Biochemist: What surface does this nanobody cover on its target, the glucose-specific phosphotransferase enzyme IIA component from Actinomycetes?

The target is: MLDLLRKWKRQIVGETHMEPHVAHEALYRPVQGRAVDITEVPDPVFAQKIMGDGFAVLPDEGVFRAPVAGELVLVAETMHAFAIRTDAGAEVLVHIGIDTVGLKGEGFTAHAQAGRWVQAGEPIISCDLRSQEAKVPSMITPVVVTNGDRFTMTGRNLSAANDGAVAVIVSN

The starting nanobody is: QVQLQESGGGLVQPGGSLRLSCAASGSVSGILYMGWYRQPPGKQREWVATINRIGKSLYADSVKGRFAISRDNAKNTVYLQMNDLKPEDTAVYYCNAVMIDEESWGQGTQVTVSS

This is the structural model for those sequences.
């Protein structure tokens, strides 16, 4: 059944003969909190953009949601990170806190499984924010585009409302 | 399933140069960044340099200005050019590749700086 639906969808799209367009995908906070520049993350792999360009959130709550619609391609075994591939192929990583891999999954709950499509705002991972804050250097949460060779983050608005876009992902 | 093959280690005199190579194979599209670590005799492994998919690099303070990391995307290979080598650079050098949920390590290659 899924193969037939994919075939039908491909056939309709392919027959339009549309020119490729620059993809524009709005990127939202994964968690309520203050959006800050990625350079404020106390980990040089994030702050110096080795993982990719992005922003970070200082969270006010412990429910981490999809920042963009796409396929949930990874939920880390220790539930400290997840990654989404958008329809255009952008790869977005959400890394919950710093050194949180060392918690070995304690205090985290997954709400979605890898392999399924998610909508922006859909809960993916939750935790008790206060409990986790006591165990790690920071719960600051980087949001990065990991395939910067194909996609660029632009249109940053770190002062956007909680339900507003913080950035836009554009295909190169 | 990323495999790393290191080469280029050896014996060199102080002030000399050496170039290490690390070829990656397997599921290489999942690699976020690669780098080099080293383990001096009797010491813990320490970070040396890192390079990401678009060529952005970072260095440990002890090697800045003397070492240069680079990559050849067509060959999935990362290089460490080591110039002005000092006896304290003597170590086993390890290549590392980092994916979202795992990392891979090479077998290590010995670099010895001795007069």

Structural biologist: It covers a short helix, several strands and their neighbouring loops, a mix of hydrophobic and polar residues. All structures and binding outcomes here are computational estimates, and none has been measured. Numbering runs sequentially along each chain, without an antibody scheme, and each variant is compared with the best design so far, the incumbent.

Biochemist: True or false: Leu58 to Asn, in the binder's CDR2, would boost affinity.

Structural biologist: False; predicted affinity drops sharply. Leu58 rests against the target's Gln48 and Ile50, and with Asn no reliable binding pose emerges. A short, polar amide probably covers that surface poorly.

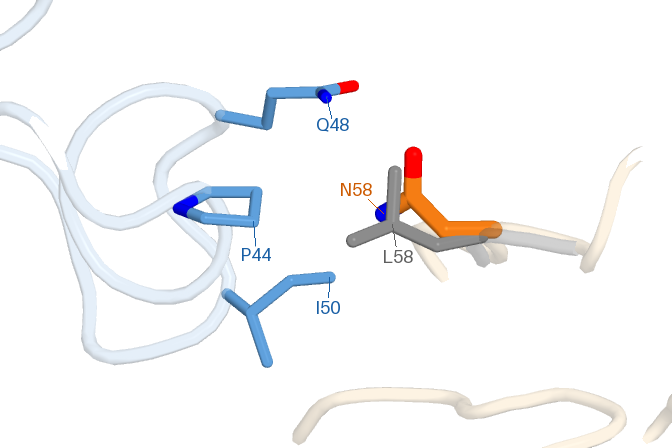
Leu58 to Asn, overlaid on the starting pose near Pro44, Gln48 and Ile50, with the old side chain gray, the new one orange and target residues blue. These views use one predicted model apiece and draw its polar contacts as dashes; the text counts only contacts that most of the models share.

Biochemist: Would Arg53 to Phe, also in CDR2, hurt the binder's grip?

Structural biologist: Yes, it is predicted to weaken binding greatly. Arg53 forms a salt bridge with the target's Glu91 and a hydrogen bond to the Thr146 backbone. A phenyl ring can do neither, which may be why this variant has no convincing pose.

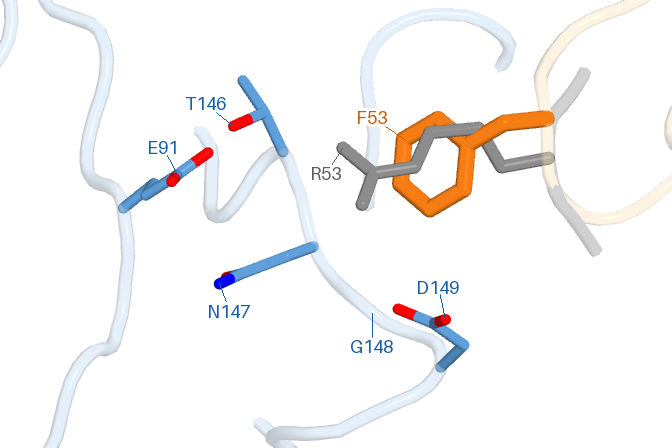
Arg53 to Phe, with the target's Glu91, Thr146 and Asn147.

Biochemist: Is a CDR2 variant with Ile54 to Tyr, Lys56 to Val and Leu58 to Met worth synthesizing for tighter binding?

Structural biologist: Yes, likely worth it: predicted binding improves, making this the incumbent. Ile54 lies against the target's Asp149; Tyr adds Thr146 and Asn147, hydrogen-bonding to the Thr146 backbone. Met58 extends Leu's contacts to Pro44 and Val45, while Val56 only grazes the stretch from Gln48 to Ile50 that Lys leans on. Elsewhere, the binder's Asn52 and Arg53 each lose a hydrogen bond, while its Ile100 and Asp101 gain them. No single mutation can take the credit.

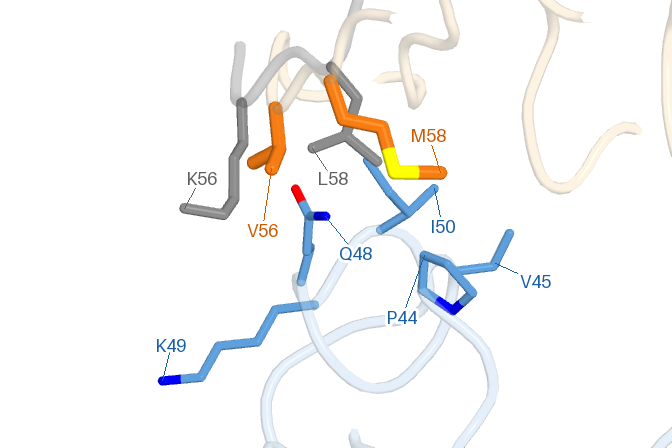
Leu58 to Met and Lys56 to Val, with the target's Pro44, Val45, Gln48, Lys49 and Ile50.

Biochemist: Sort Met58 back to Leu into one of three bins: stronger, weaker or no change.

Structural biologist: Weaker, by prediction. Leu keeps the target's Gln48 but loses Pro44, Val45 and Ile50. This isolates a benefit of Met, whose longer, unbranched chain seems to fit along the helix better.

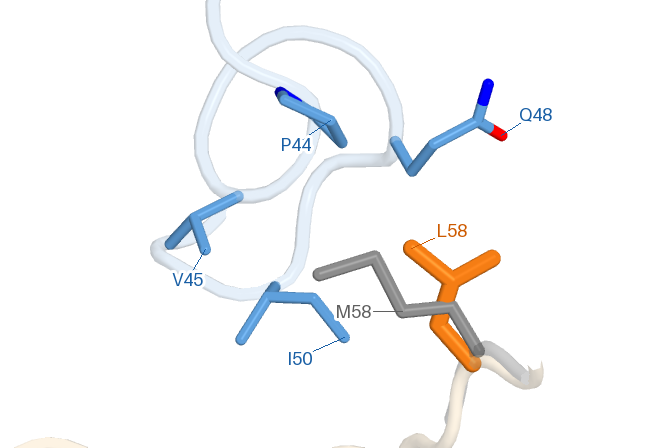
Met58 to Leu, beside the target's Pro44, Val45, Gln48 and Ile50.

Biochemist: If the binder carried Tyr54 to Asn, Val56 to Lys and, in CDR3, Ile100 to Leu, would binding get stronger?

Structural biologist: No, it is expected to weaken instead. Asn54 gives up Tyr's packing and hydrogen bond, just brushing the target's Gly148 and Asp149. Lys56 regains Lys49 and Ile50. Leu100 keeps Leu74 and picks up Leu93, but loses Ala76, Ala81 and the backbone hydrogen bond to His80. The binder's Asp101 also lets go of Thr78, so several losses could contribute.

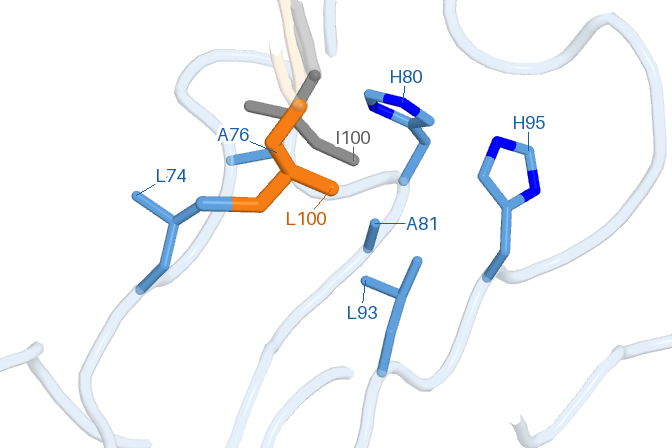
Ile100 to Leu, among the target's Leu74, Ala76, His80, Ala81 and Leu93.

Biochemist: What would you anticipate from Leu32 to Asn in CDR1, with Tyr54 to Asn and Ile100 to Leu?

Structural biologist: A decline in predicted binding. Asn32 touches the target's Met51, as Leu does. Asn54 trades Tyr's contacts for Gly148 and a hydrogen bond to the Asp149 backbone, and Leu100 again leaves Ala76, His80 and Ala81. The two mutations shared with the previous variant are suspects, though neither is isolated.

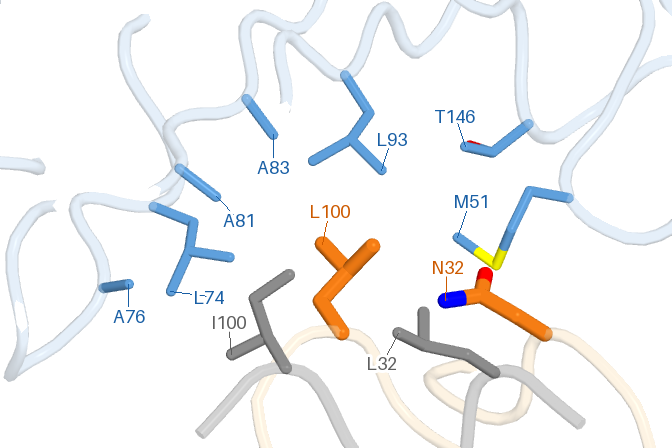
Ile100 to Leu and Leu32 to Asn, with the target's Met51, Leu74, Ala76, Ala81 and Leu93.

Biochemist: True or false: Tyr33 to His in CDR1, Asn52 to Val in CDR2 and Asp101 to Glu in CDR3 would together raise affinity.

Structural biologist: False; computed affinity falls steeply, and no dependable pose is found. Tyr33 covers the target's hydrophobic Val45, Ile50 and Met51, and His is smaller and more polar. Val lacks the amide with which Asn52 can hydrogen-bond to the Ile50 backbone. Glu may overshoot Asp101's hydrogen bonds to Glu77 and Thr78. Any of these could be responsible.

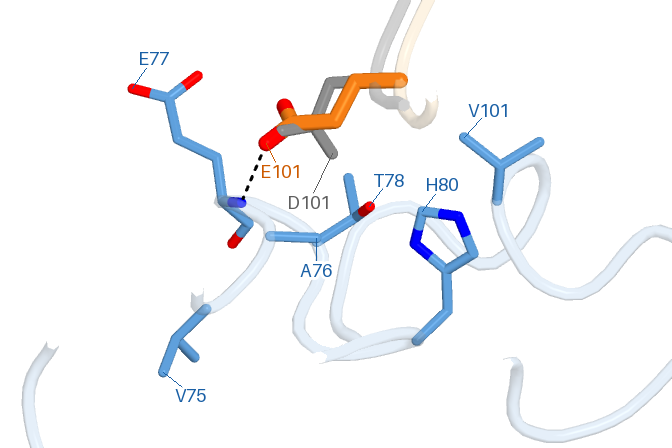
Asp101 to Glu, near the target's Ala76, Glu77, Thr78 and His80.

Biochemist: Would Tyr33 to His, Tyr54 to Phe and Asp101 to Pro loosen the grip?

Structural biologist: Yes, severely, the predictions say, with no trustworthy pose. Besides shrinking the ring at 33, this removes Tyr54's hydroxyl, a possible partner for the target's Thr146 backbone. Pro101 has neither a carboxylate nor a backbone NH to offer the Glu77 and Thr78 loop. Their effects can't be separated.

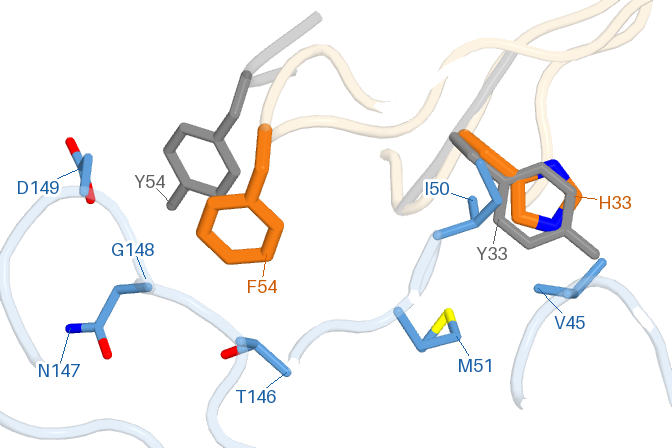
Tyr54 to Phe and Tyr33 to His, overlaid on the incumbent's pose near the target's Val45, Ile50, Met51 and Thr146 to Asp149.

Biochemist: Is Leu32 to Phe with Tyr54 to Pro and Asp101 to Gly worth making?

Structural biologist: No, it probably binds far worse; the complex can't be modelled with confidence. Pro removes the ring lying on the target's Thr146, Asn147 and Asp149, and Gly strips away the side chain facing Thr78. Those changes obscure whether Phe32 suits Leu's place against Met51.

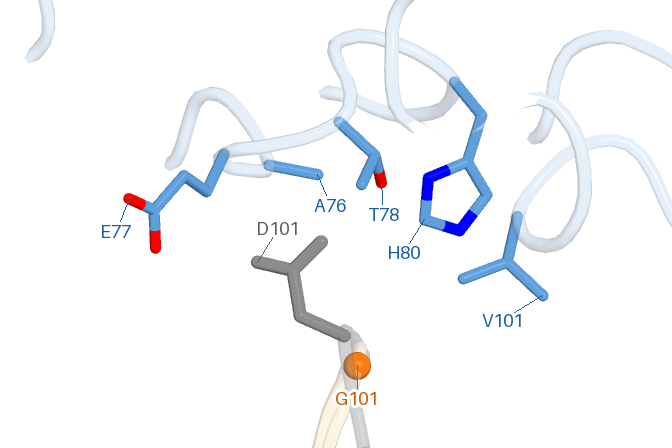
Asp101 to Gly, beside the target's Ala76, Glu77 and Thr78.

Biochemist: Stronger, weaker or no change: Tyr33 to Arg, with Asn52 to Asp and Ser57 to Asn in CDR2?

Structural biologist: Much weaker in the prediction, with no clear pose. Arg brings charge to the hydrophobic patch under Tyr33, and Asp's side chain can't donate a hydrogen bond to the target's Ile50 backbone as Asn's can. Ser57 only skims Ile50, so I suspect the other two mutations more.

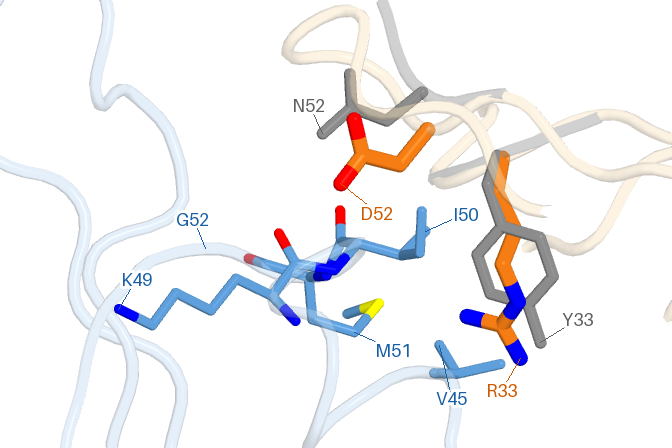
Tyr33 to Arg and Asn52 to Asp, overlaid on the incumbent's pose near the target's Val45, Ile50 and Met51.

Biochemist: With Asp101 to Thr alone, would binding strengthen?

Structural biologist: No, it is predicted to weaken drastically, leaving no credible pose. Asp101 sits close to the target's Glu77, so removing its charge might seem helpful. But it also hydrogen-bonds to the backbone of Glu77 and Thr78, and to the Thr78 side chain. That network apparently outweighs the repulsion.

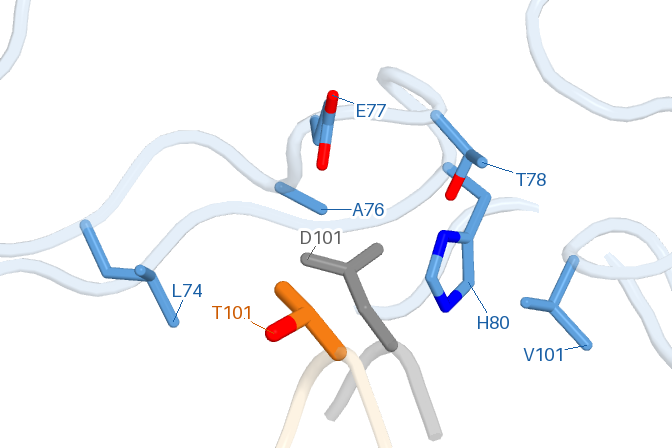
Asp101 to Thr, with the target's Ala76, Glu77, Thr78 and His80.

Biochemist: What would you expect from Leu32 to Tyr?

Structural biologist: A large predicted improvement, and it becomes the incumbent. Tyr keeps Leu's contact with the target's Met51 and also reaches Thr146. The binder's Arg53 gains hydrogen bonds to the backbone and side chain of Thr146, while Tyr54 moves its hydrogen bond from there to the Gly148 backbone. The ring plausibly bridges two target loops and helps seat CDR2.

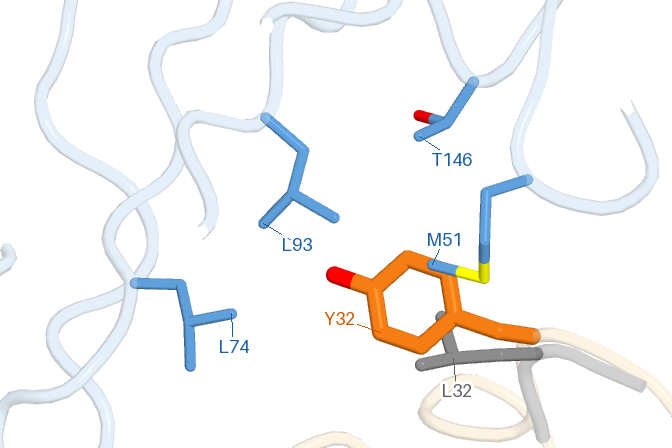
Leu32 to Tyr, among the target's Met51, Leu74, Leu93 and Thr146.

Biochemist: True or false: Thr50 to Leu, Asn52 to Asp and Met58 to Ser, all in CDR2, would boost affinity.

Structural biologist: False; predicted affinity plunges, and the pose is uncertain. All three original residues touch the target's Ile50. Leu may crowd it, Asp loses a hydrogen-bond donor, and Ser is probably too short to reach Pro44 and Val45 as Met does. The blame can't be divided.

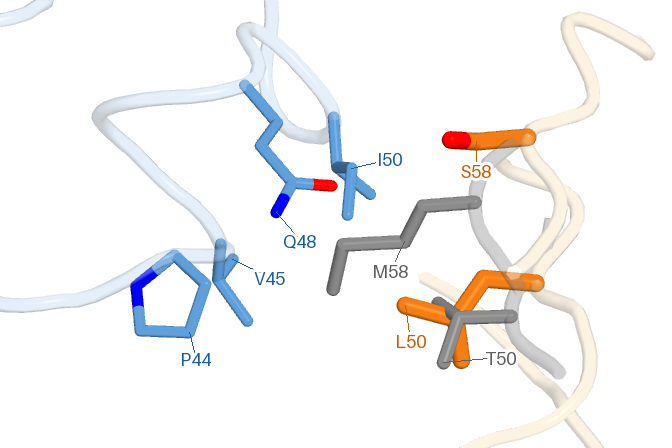
Met58 to Ser and Thr50 to Leu, with the target's Pro44, Val45, Gln48 and Ile50.

Biochemist: Would Tyr32 to Trp, Arg53 to His and Tyr54 to Leu hurt binding?

Structural biologist: Yes, modelled binding is far weaker. Trp32 keeps the target's Met51 but swaps Thr146 for Leu93. His53 loses the Glu91 salt bridge and hardly reaches Thr146. Leu54 retains Gly148 and Asp149, without Asn147 or the hydrogen bond. All three retreat from the same target loop, which may explain the drop.

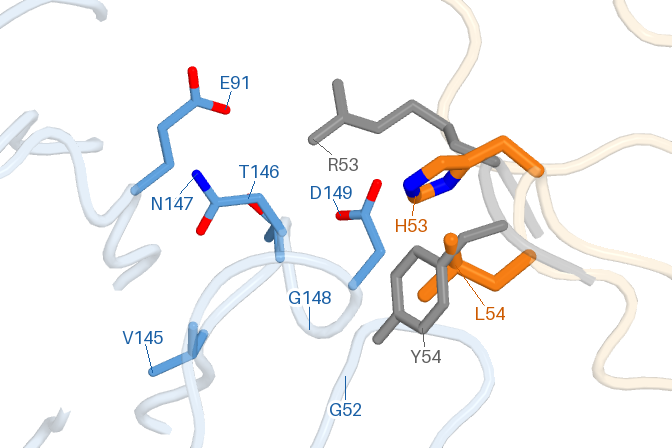
Tyr54 to Leu and Arg53 to His, near the target's Glu91 and Thr146 to Asp149.

Biochemist: Is Thr50 to Arg worth synthesizing?

Structural biologist: No, it is expected to bind much worse. Thr rests on the target's Ile50, whereas Arg meets Val45 instead. The binder's Met58 loses Pro44 and Val45, and Tyr54 loses its hydrogen bond. The long, charged chain seems to intrude on Met58's hydrophobic patch.

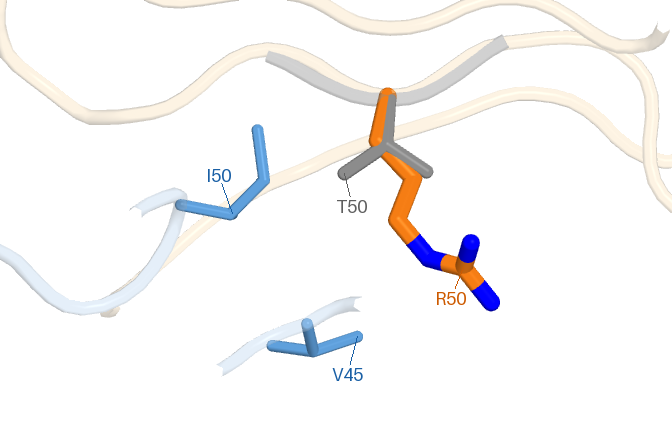
Thr50 to Arg, beside the target's Val45 and Ile50.

Biochemist: Which bin for Tyr32 to Gln: stronger, weaker or unchanged?

Structural biologist: Far weaker, as computed. Gln keeps the target's Met51 but loses Thr146. The binder's Tyr54 drops its bond to Gly148, and Ile100 comes off Ala76 and Ala81. Leu, Asn, Trp and Gln all reach Met51, so Tyr's advantage may lie in also engaging Thr146 and steadying the other loops.

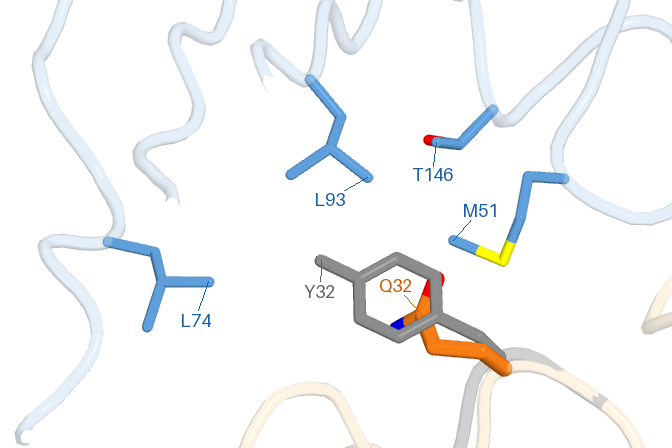
Tyr32 to Gln, with the target's Met51, Leu74, Leu93 and Thr146.

Biochemist: If the binder carried Val56 to Lys, Met58 to Leu and Ile100 to Leu, would it bind more tightly?

Structural biologist: No, predicted binding weakens greatly. Lys56 settles against the target's Lys49 and Ile50, but Leu58 loses Pro44 and Val45. Leu100 keeps Ile's contacts except Leu93, and the binder's Arg53 loses its hydrogen bonds to Thr146. Only Leu58 has been unfavourable on its own, and it need not explain the whole drop.

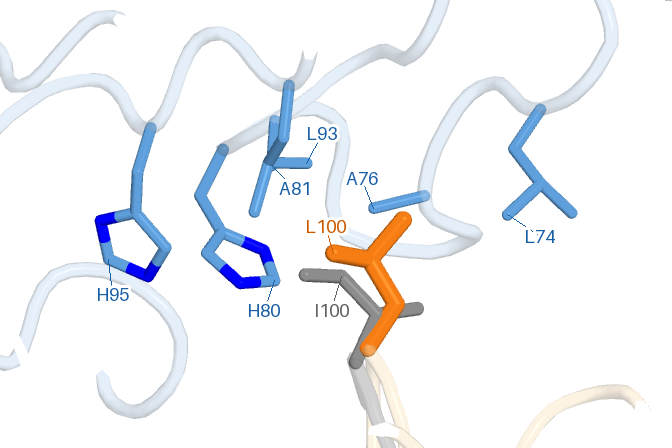
Ile100 to Leu, surrounded by the target's Leu74, Ala76, His80, Ala81 and Leu93.

Biochemist: Which design comes out best overall?

Structural biologist: The one carrying Leu32 to Tyr, Ile54 to Tyr, Lys56 to Val and Leu58 to Met. It is predicted to bind far better than the start, with a confidently modelled interface.

Its sequence is: QVQLQESGGGLVQPGGSLRLSCAASGSVSGIYYMGWYRQPPGKQREWVATINRYGVSMYADSVKGRFAISRDNAKNTVYLQMNDLKPEDTAVYYCNAVMIDEESWGQGTQVTVSS

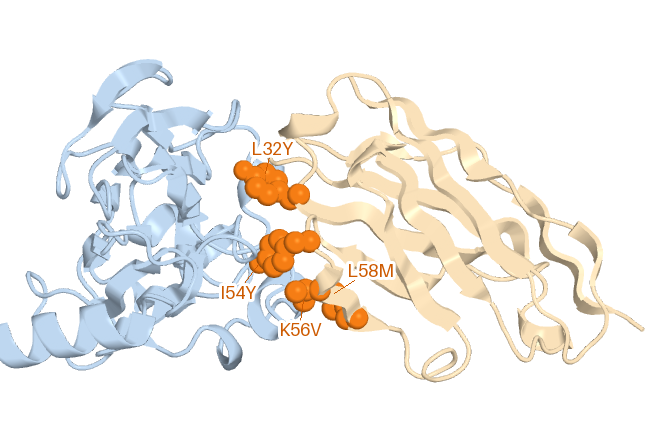
The whole final complex, with the target pale blue, the binder pale orange and side chains that differ from the start as orange spheres.

Biochemist: So what does this target want from a binder?

Structural biologist: The predictions favor Tyr at binder position 32, spanning the target's Met51 and Thr146, and Met at 58, lying along Pro44, Val45, Gln48 and Ile50. They favor Arg53 for pairing with Glu91, Asp101 for hydrogen bonds to Glu77 and Thr78, and a compact Thr50 against the target's Ile50. Single mutations support each of those.

Less certainly, since these change only in combinations, they favor the binder's Tyr33 over the hydrophobic patch, Asn52 at the Ile50 backbone, Tyr54 along Asn147 to Asp149, and Ile100 among Leu74, Ala76, Ala81 and Leu93. Val56 makes little contact, and its value is unclear.

They argue against a long, charged side chain at 50, shorter ones at 32 or 58, and giving up the charged, hydrogen-bonding groups at 53 and 101, even where a nearby like charge makes that tempting.